Biochemist: The target is an archaeal ArnR1-like winged helix-turn-helix domain-containing protein.

Target sequence: MSKTELNEDQRSILKALYKLAEPSGCKAIGEASQLSWRSVMGKMRGLSSQGLVEKPEKGKYIISEKGKEEIS

Starting nanobody: QVQLQESGGGLVQAGGSLRLSCAASGRLFSYLNMGWFRQAPGKEREFVAAIRSSGGSTNYADSVKGRFTISRDNAKNTVYLQMNSLKPEDTAVYYCAASYIDDFYSPKAYWGQGTQVTVSS

The two are predicted to dock like this:
């Protein structure tokens, strides 16, 4: 099983979600990952389509099991 | 906020069985990793069992493997601990725990108030 190839911004977003440890919006993720909230928002569709994040409610994200594997 | 309430504790003879339940509040139960911990008097809280939100995979402390079974019912927002072949050393307060990130020691983890299980010889 090969790891998904991710750039540093994507990895930072996943690490931020793990640290936040609760459903979080793009502003909180941006603060925790040191990225603008717009950059975070722009990456979420790609991360979600790869199964690395889940969206349990509008505007809120959590890291998936696959996402945790990518940053372990 | 997630609130957790354990039930089903009580007094049981060694060799007996007991089933614990933990009801969780909120609409996001299916995203929570759920676990059971226990604490005997004068001892540190120890891990008993966990069940993941995705896939429902389970993990057990060595001391309870083969005797205890964790399960969940997402429609009822409830996690269960079936405890068989109980021993006096299983006597403890049992706590339900919940976390979105598979780390029950995170400050963002949620805990219930506990339910007493007493196993007499």
């Amino acid at each position: 099983m090969s790891k998904t190839e991710l750039n540093e911004d994507q990895r930072s977003i996943l690490k931020a979600l793990y640290k936040l440890a609760e459903p979080s919006g793009c502003k909180a993720i941006g603060e925790a990952s040191q990225l603008s909230w717009r950059s975070v928002m722009g990456k979420m569709r790609g991360l979600s389509s790869q199964g690395l994040v889940e969206k349990p409610e509008k505007g809120k994200y959590i890291i998936s099991e696959k996402g945790k594997e990518e940053i372990s | 906020q997630v609130q957790l309430q354990e039930s089903g504790g009580g007094l049981v003879q060694a060799g007996g069985s007991l089933r614990l339940s933990c009801a969780a509040s909120g609409r996001l139960f299916s995203y929570l990793n759920m676990g059971w911990f226990r604490q005997a008097p004068g001892k540190e809280r120890e891990f008993v069992a966990a069940i993941r939100s995705s896939g429902g995979s389970t993990n057990y402390a060595d001391s309870v493997k083969g005797r205890f079974t964790i399960s969940r019912d997402n429609a009822k927002n409830t996690v269960y601990l079936q405890m068989n072949s109980l021993k006096p050393e299983d006597t403890a307060v049992y706590y339900c725990a919940a976390s979105y990130i598979d780390d029950f020691y995170s400050p963002k983890a949620y805990w219930g108030q506990g339910t007493q299980v007493t196993v007499s010889s």

Structural biologist: All the structures and binding outcomes here are computational predictions, and none has been measured.

Biochemist: Numbering sequentially along each chain, what does the nanobody edit S54T do?

Structural biologist: It is predicted to be tolerated, with no real gain, so the starting sequence remains the working design. Ser54 in CDR2 only grazes the target's Glu65. Threonine also brushes the target's Glu54, but makes no firm contact.

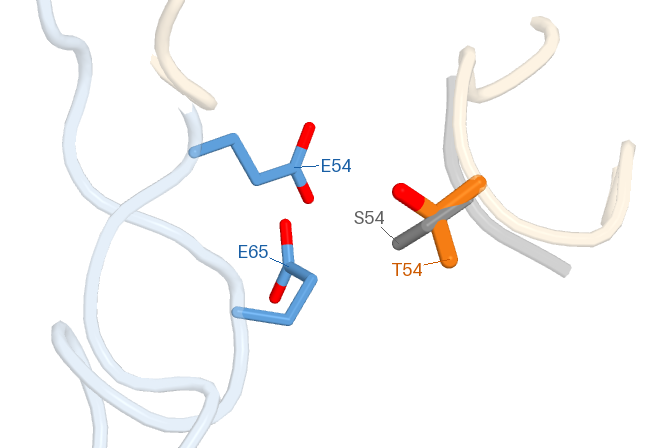
S54T near the target's Glu54 and Glu65, with the old side chain gray, the new one orange and target residues blue. These views use one predicted model apiece and draw its polar contacts as dashes; only those that persist from model to model count as bonds in the text.

Biochemist: And S54R?

Structural biologist: This too is predicted to be tolerated, and is not kept. Arginine forms a salt bridge with the target's Glu54, while the binder's Asp102 backbone and Asp103 gain hydrogen bonds to the target's Lys68 and Tyr18, respectively. The contacts don't explain why this brings no benefit.

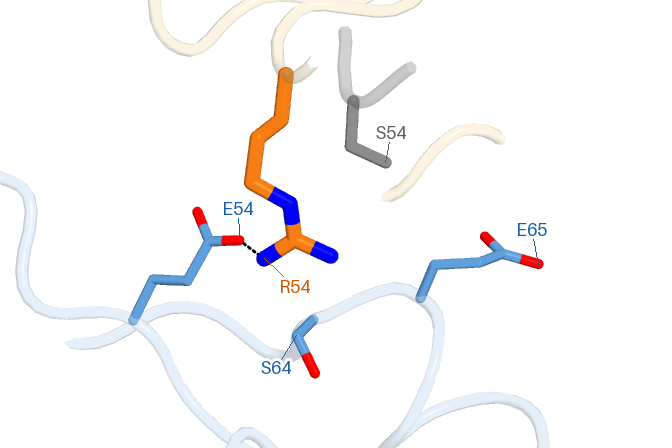
S54R with the target's Glu54, Ser64 and Glu65.

Biochemist: What about S106N, in CDR3?

Structural biologist: That edit is predicted to be advantageous and enters the working design. Asparagine, like serine, only skims the target's Ala21, but the binder's Asp102 gains a hydrogen bond to the target's Tyr18. The benefit may be indirect, through the shape of the loop.

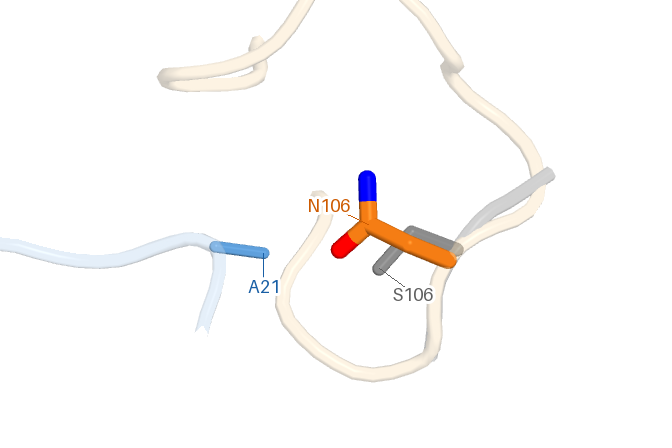
S106N beside the target's Ala21.

Biochemist: How does D102T fare in that loop?

Structural biologist: It is predicted to be damaging, so aspartate stays. Threonine removes a negative charge from beside the target's Glu65, but gives up the hydrogen bond to its Tyr18 and only brushes its Glu65 and Lys68. In this background, the loss may outweigh the relief.

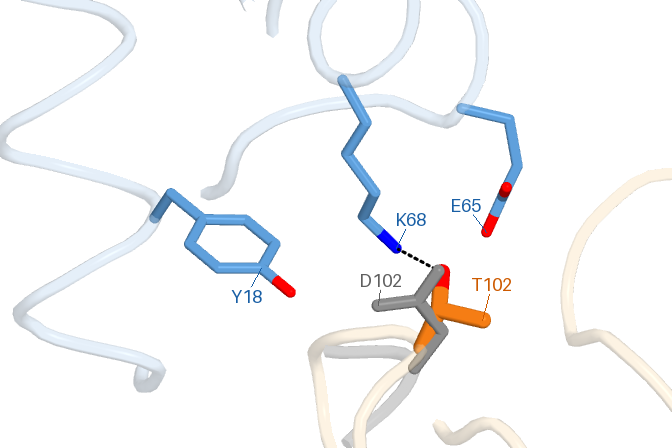
D102T with the target's Tyr18, Glu65 and Lys68.

Biochemist: What happens with K108I?

Structural biologist: The candidate is dropped, as the edit is predicted to be severely damaging. Lys108 in CDR3 lies against the target's Ala21 and Glu22 and forms a salt bridge with the latter. Uncharged isoleucine merely grazes that loop, and the binder's Asp102 loses its hydrogen bond too. Lysine's reach and charge probably both matter.

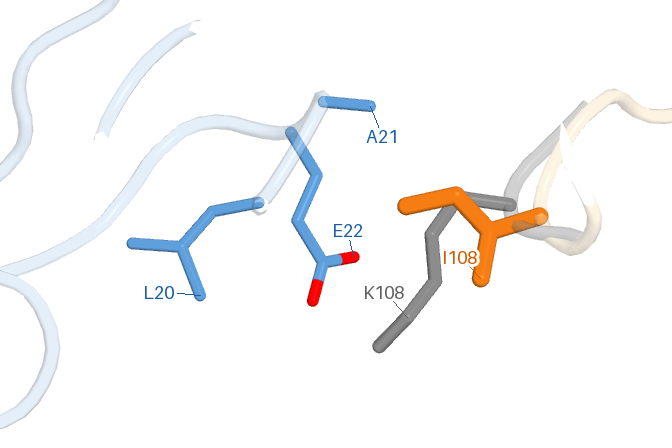
K108I with the target's Leu20, Ala21 and Glu22.

Biochemist: And K108Y?

Structural biologist: Tyrosine is also predicted to be severely damaging, so lysine remains. It cannot replace the salt bridge to the target's Glu22, though the modelled complex is too uncertain to say what contacts it makes.

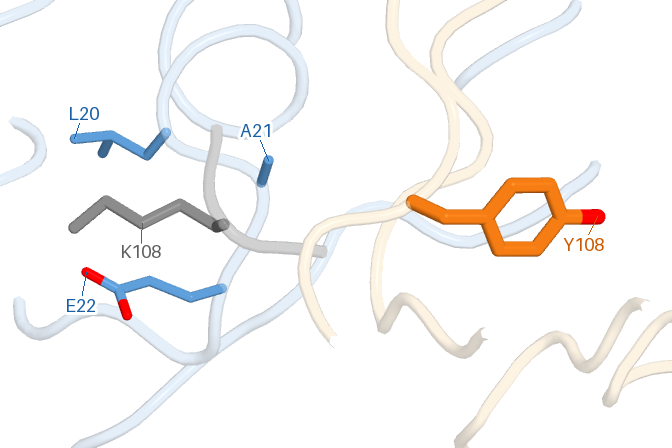
K108Y laid onto the earlier design's pose, with the target's Leu20, Ala21 and Glu22.

Biochemist: What comes of S54H+Y100F?

Structural biologist: The pair is predicted to be advantageous, and both join Asn106 in the working design. His54 hydrogen-bonds to the target's Glu54, a bond serine did not make. In CDR3, Tyr100 rested against the target's Ala21, Glu22 and Pro23; phenylalanine keeps the last two and trades Ala21 for Ile62. Shedding the hydroxyl may suit that nonpolar neighbour, but neither edit can be credited alone.

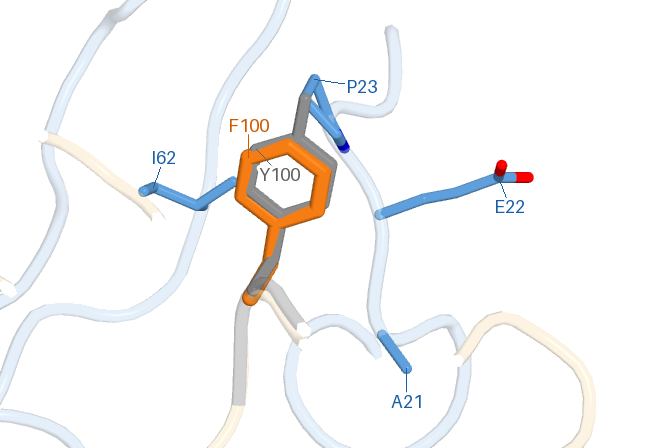
Y100F with the target's Ala21, Glu22, Pro23 and Ile62.

Biochemist: How does N106K compare?

Structural biologist: It is predicted to be strongly damaging and is set aside. Asn106 by now sits snugly against the target's Ala21, whereas lysine lies against its Tyr18. The binder's Ile101 and Asp103 gain contacts, but its Leu28 loses the target's Glu57 and its Phe100 loses Ile62. The longer side chain seems to shift the whole fit.

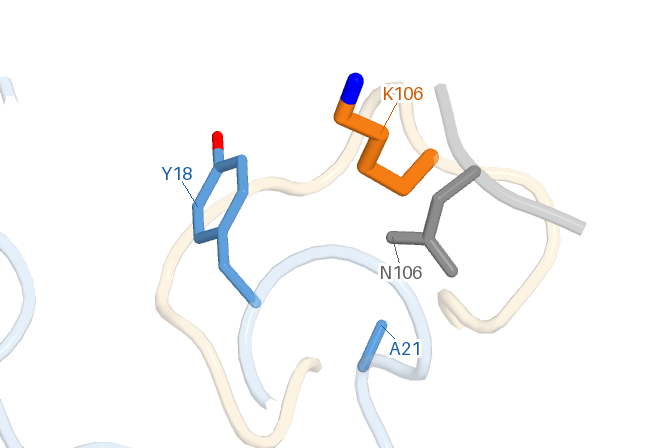
N106K with the target's Tyr18 and Ala21.

Biochemist: What about D103L+K108L?

Structural biologist: Together they are predicted to be damaging, and neither is kept. Asp103 in CDR3 only brushed the target's Tyr18, and leucine finds no lasting partner. Leu108 retains the target's Ala21 but loses the Glu22 salt bridge. The binder's Ile101 and Tyr110 gain hydrogen bonds, while its Phe100 and Asn106 lose packing. The missing bridge is a plausible cause, though this candidate doesn't isolate it.

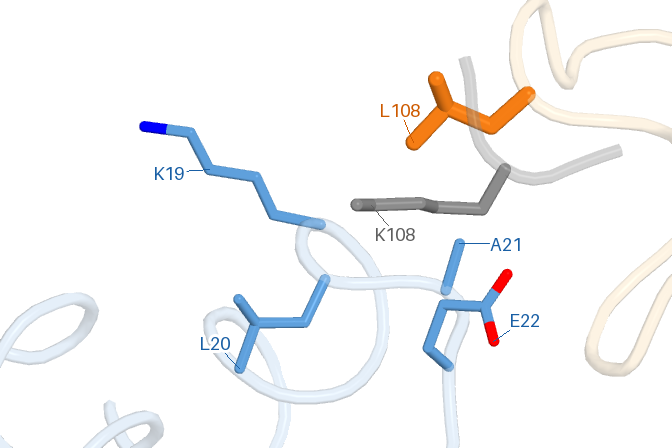
K108L with the target's Lys19, Leu20, Ala21 and Glu22.

Biochemist: And D102T on the current working design?

Structural biologist: Here it is predicted to be advantageous, and it is carried forward. Asp102 hydrogen-bonded to the target's Tyr18 and leaned against its Lys68; threonine touches both only lightly. Those contacts don't account for the gain. The same edit was unfavorable before His54 and Phe100 arrived, so its effect appears to depend on the rest of the binder.

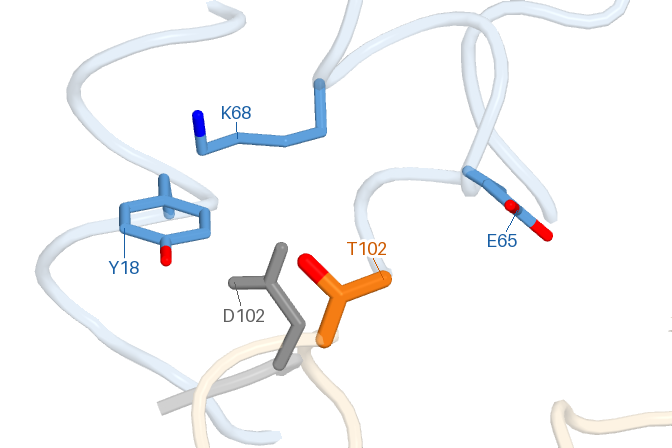
D102T with the target's Tyr18, Glu65 and Lys68.

Biochemist: What does F100Y+N106S do?

Structural biologist: Restoring those starting residues is predicted to be very damaging, so the working design stands. Tyr100 keeps the target's Glu22 and Pro23 but loses Ile62, and Ser106 has only slight contact with its Ala21. Looser packing at both places could explain this, though their shares can't be separated.

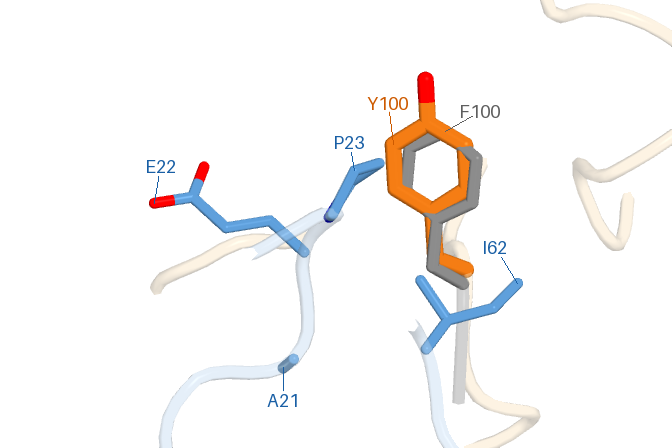
F100Y with the target's Ala21, Glu22, Pro23 and Ile62.

Biochemist: How about L28Y+T102D?

Structural biologist: This combination is predicted to be heavily damaging and is discarded. In CDR1, Tyr28 keeps leucine's contacts with the target's Pro56 and Glu57, adding Pro23 and a hydrogen bond to Glu57. Asp102 forms a salt bridge with the target's Lys68 but sits near its like-charged Glu65, and the binder's Arg52 stops packing against that glutamate. Repulsion may contribute, but either edit could be responsible.

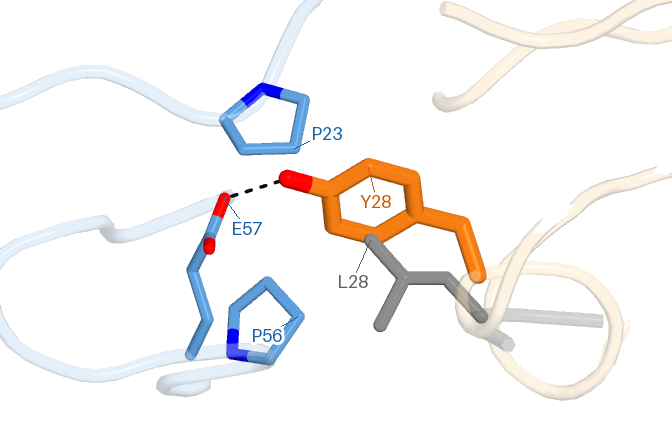
L28Y with the target's Pro23, Pro56 and Glu57.

Biochemist: What is the effect of Y31Q?

Structural biologist: It is predicted to be severely damaging, and tyrosine stays. Tyr31 in CDR1 lies across the target's Glu54, Pro56 and Ile62. With glutamine, the binder cannot be placed reliably. A flexible polar side chain is probably a poor substitute for a broad ring against proline and isoleucine.

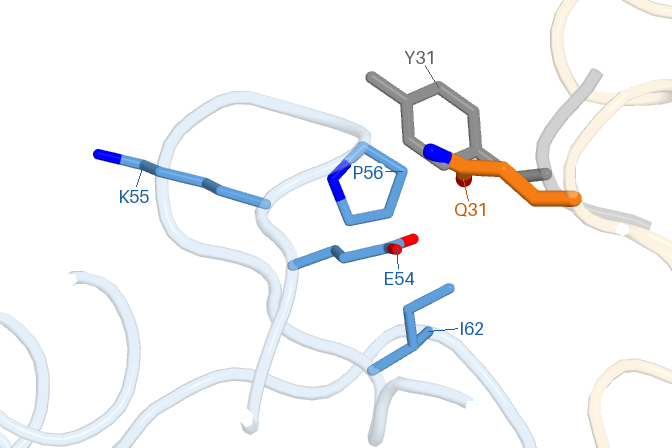
Y31Q with the target's Glu54, Lys55, Pro56 and Ile62.

Biochemist: And S57N, in CDR2?

Structural biologist: Asparagine is predicted to be tolerated, without improving on the working design, so serine stays. Ser57 hardly reaches the target's Glu65, and asparagine makes no consistent contact, suggesting little is at stake here.

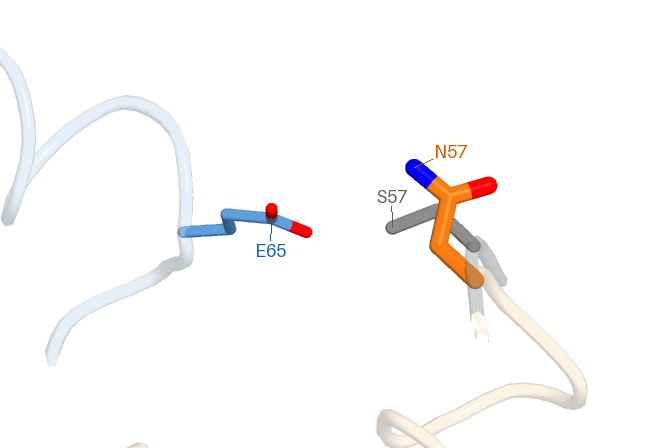
S57N near the target's Glu65.

Biochemist: What follows from Y31T+F100L?

Structural biologist: The two together are predicted to be very damaging and are not adopted. They remove both rings that meet the target's Ile62, one also covering its Pro56 and the other its Pro23. No dependable arrangement of the complex emerges. The result fits a need for an aromatic at binder position 31, but leaves Leu100's own effect unknown.

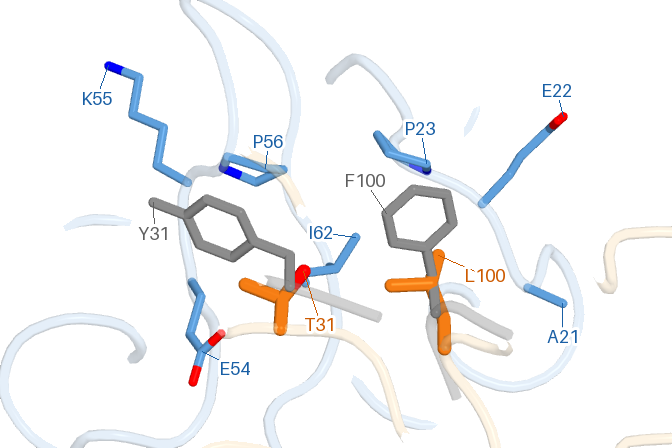
Y31T+F100L with the target's Glu22, Pro23, Glu54, Pro56 and Ile62.

Biochemist: How does I101V+K108T turn out?

Structural biologist: It is predicted to be strongly damaging, leaving the working design unchanged. Val101 in CDR3 preserves isoleucine's contacts with the target's Tyr18 and Ala21. Thr108 still meets the target's Glu22 but loses Ala21 and the salt bridge, although the binder's Tyr110 gains a hydrogen bond to Glu22. The other candidates lacking Lys108 make its loss the likelier cause, without clearing valine.

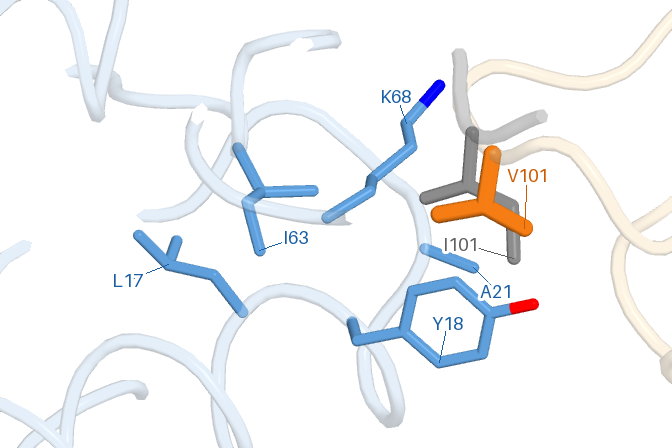
I101V with the target's Leu17, Tyr18, Ala21, Ile63 and Lys68.

Biochemist: Which design is best overall?

Structural biologist: The one carrying S54H+Y100F+D102T+S106N. It is predicted to bind far better than the starting nanobody, and its interface is modelled with confidence.

Final sequence: QVQLQESGGGLVQAGGSLRLSCAASGRLFSYLNMGWFRQAPGKEREFVAAIRSHGGSTNYADSVKGRFTISRDNAKNTVYLQMNSLKPEDTAVYYCAASFITDFYNPKAYWGQGTQVTVSS

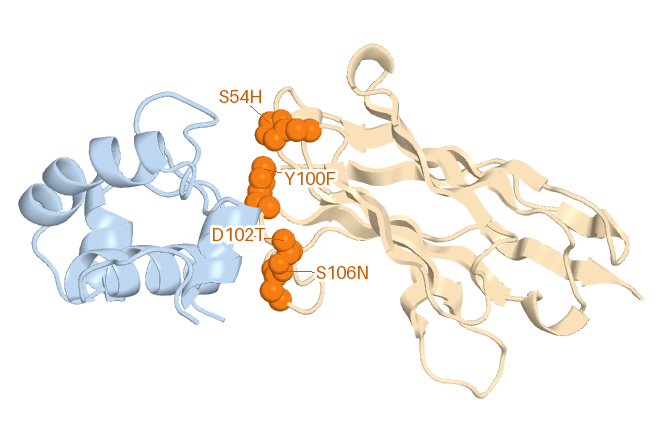
The whole final complex, with the target pale blue, the binder pale orange and side chains that differ from the start as orange spheres.

Biochemist: So what does this target want from a binder?

Structural biologist: The predictions favor nonpolar packing on the target's loops, with complementary partners for its glutamates. The clearest preferences are the binder's Lys108, reaching the target's Glu22, and an aromatic Tyr31 over the target's Glu54, Pro56 and Ile62.

Around them, the binder's Phe100 covers the target's Glu22, Pro23 and Ile62, Ile101 meets Tyr18 and Ala21, and Leu28 meets Pro56 and Glu57. The binder's Arg27 and Arg52 form salt bridges with the target's Glu57 and Glu65, though neither is probed by an edit, and its His54 hydrogen-bonds to Glu54. Asparagine is favored at binder position 106, and threonine at 102 once His54 and Phe100 are present.

The predictions argue against removing the binder's charge at 108 or its ring at 31, and against lysine at 106. Extra contacts alone are no guarantee, since even a new salt bridge can leave predicted binding unchanged.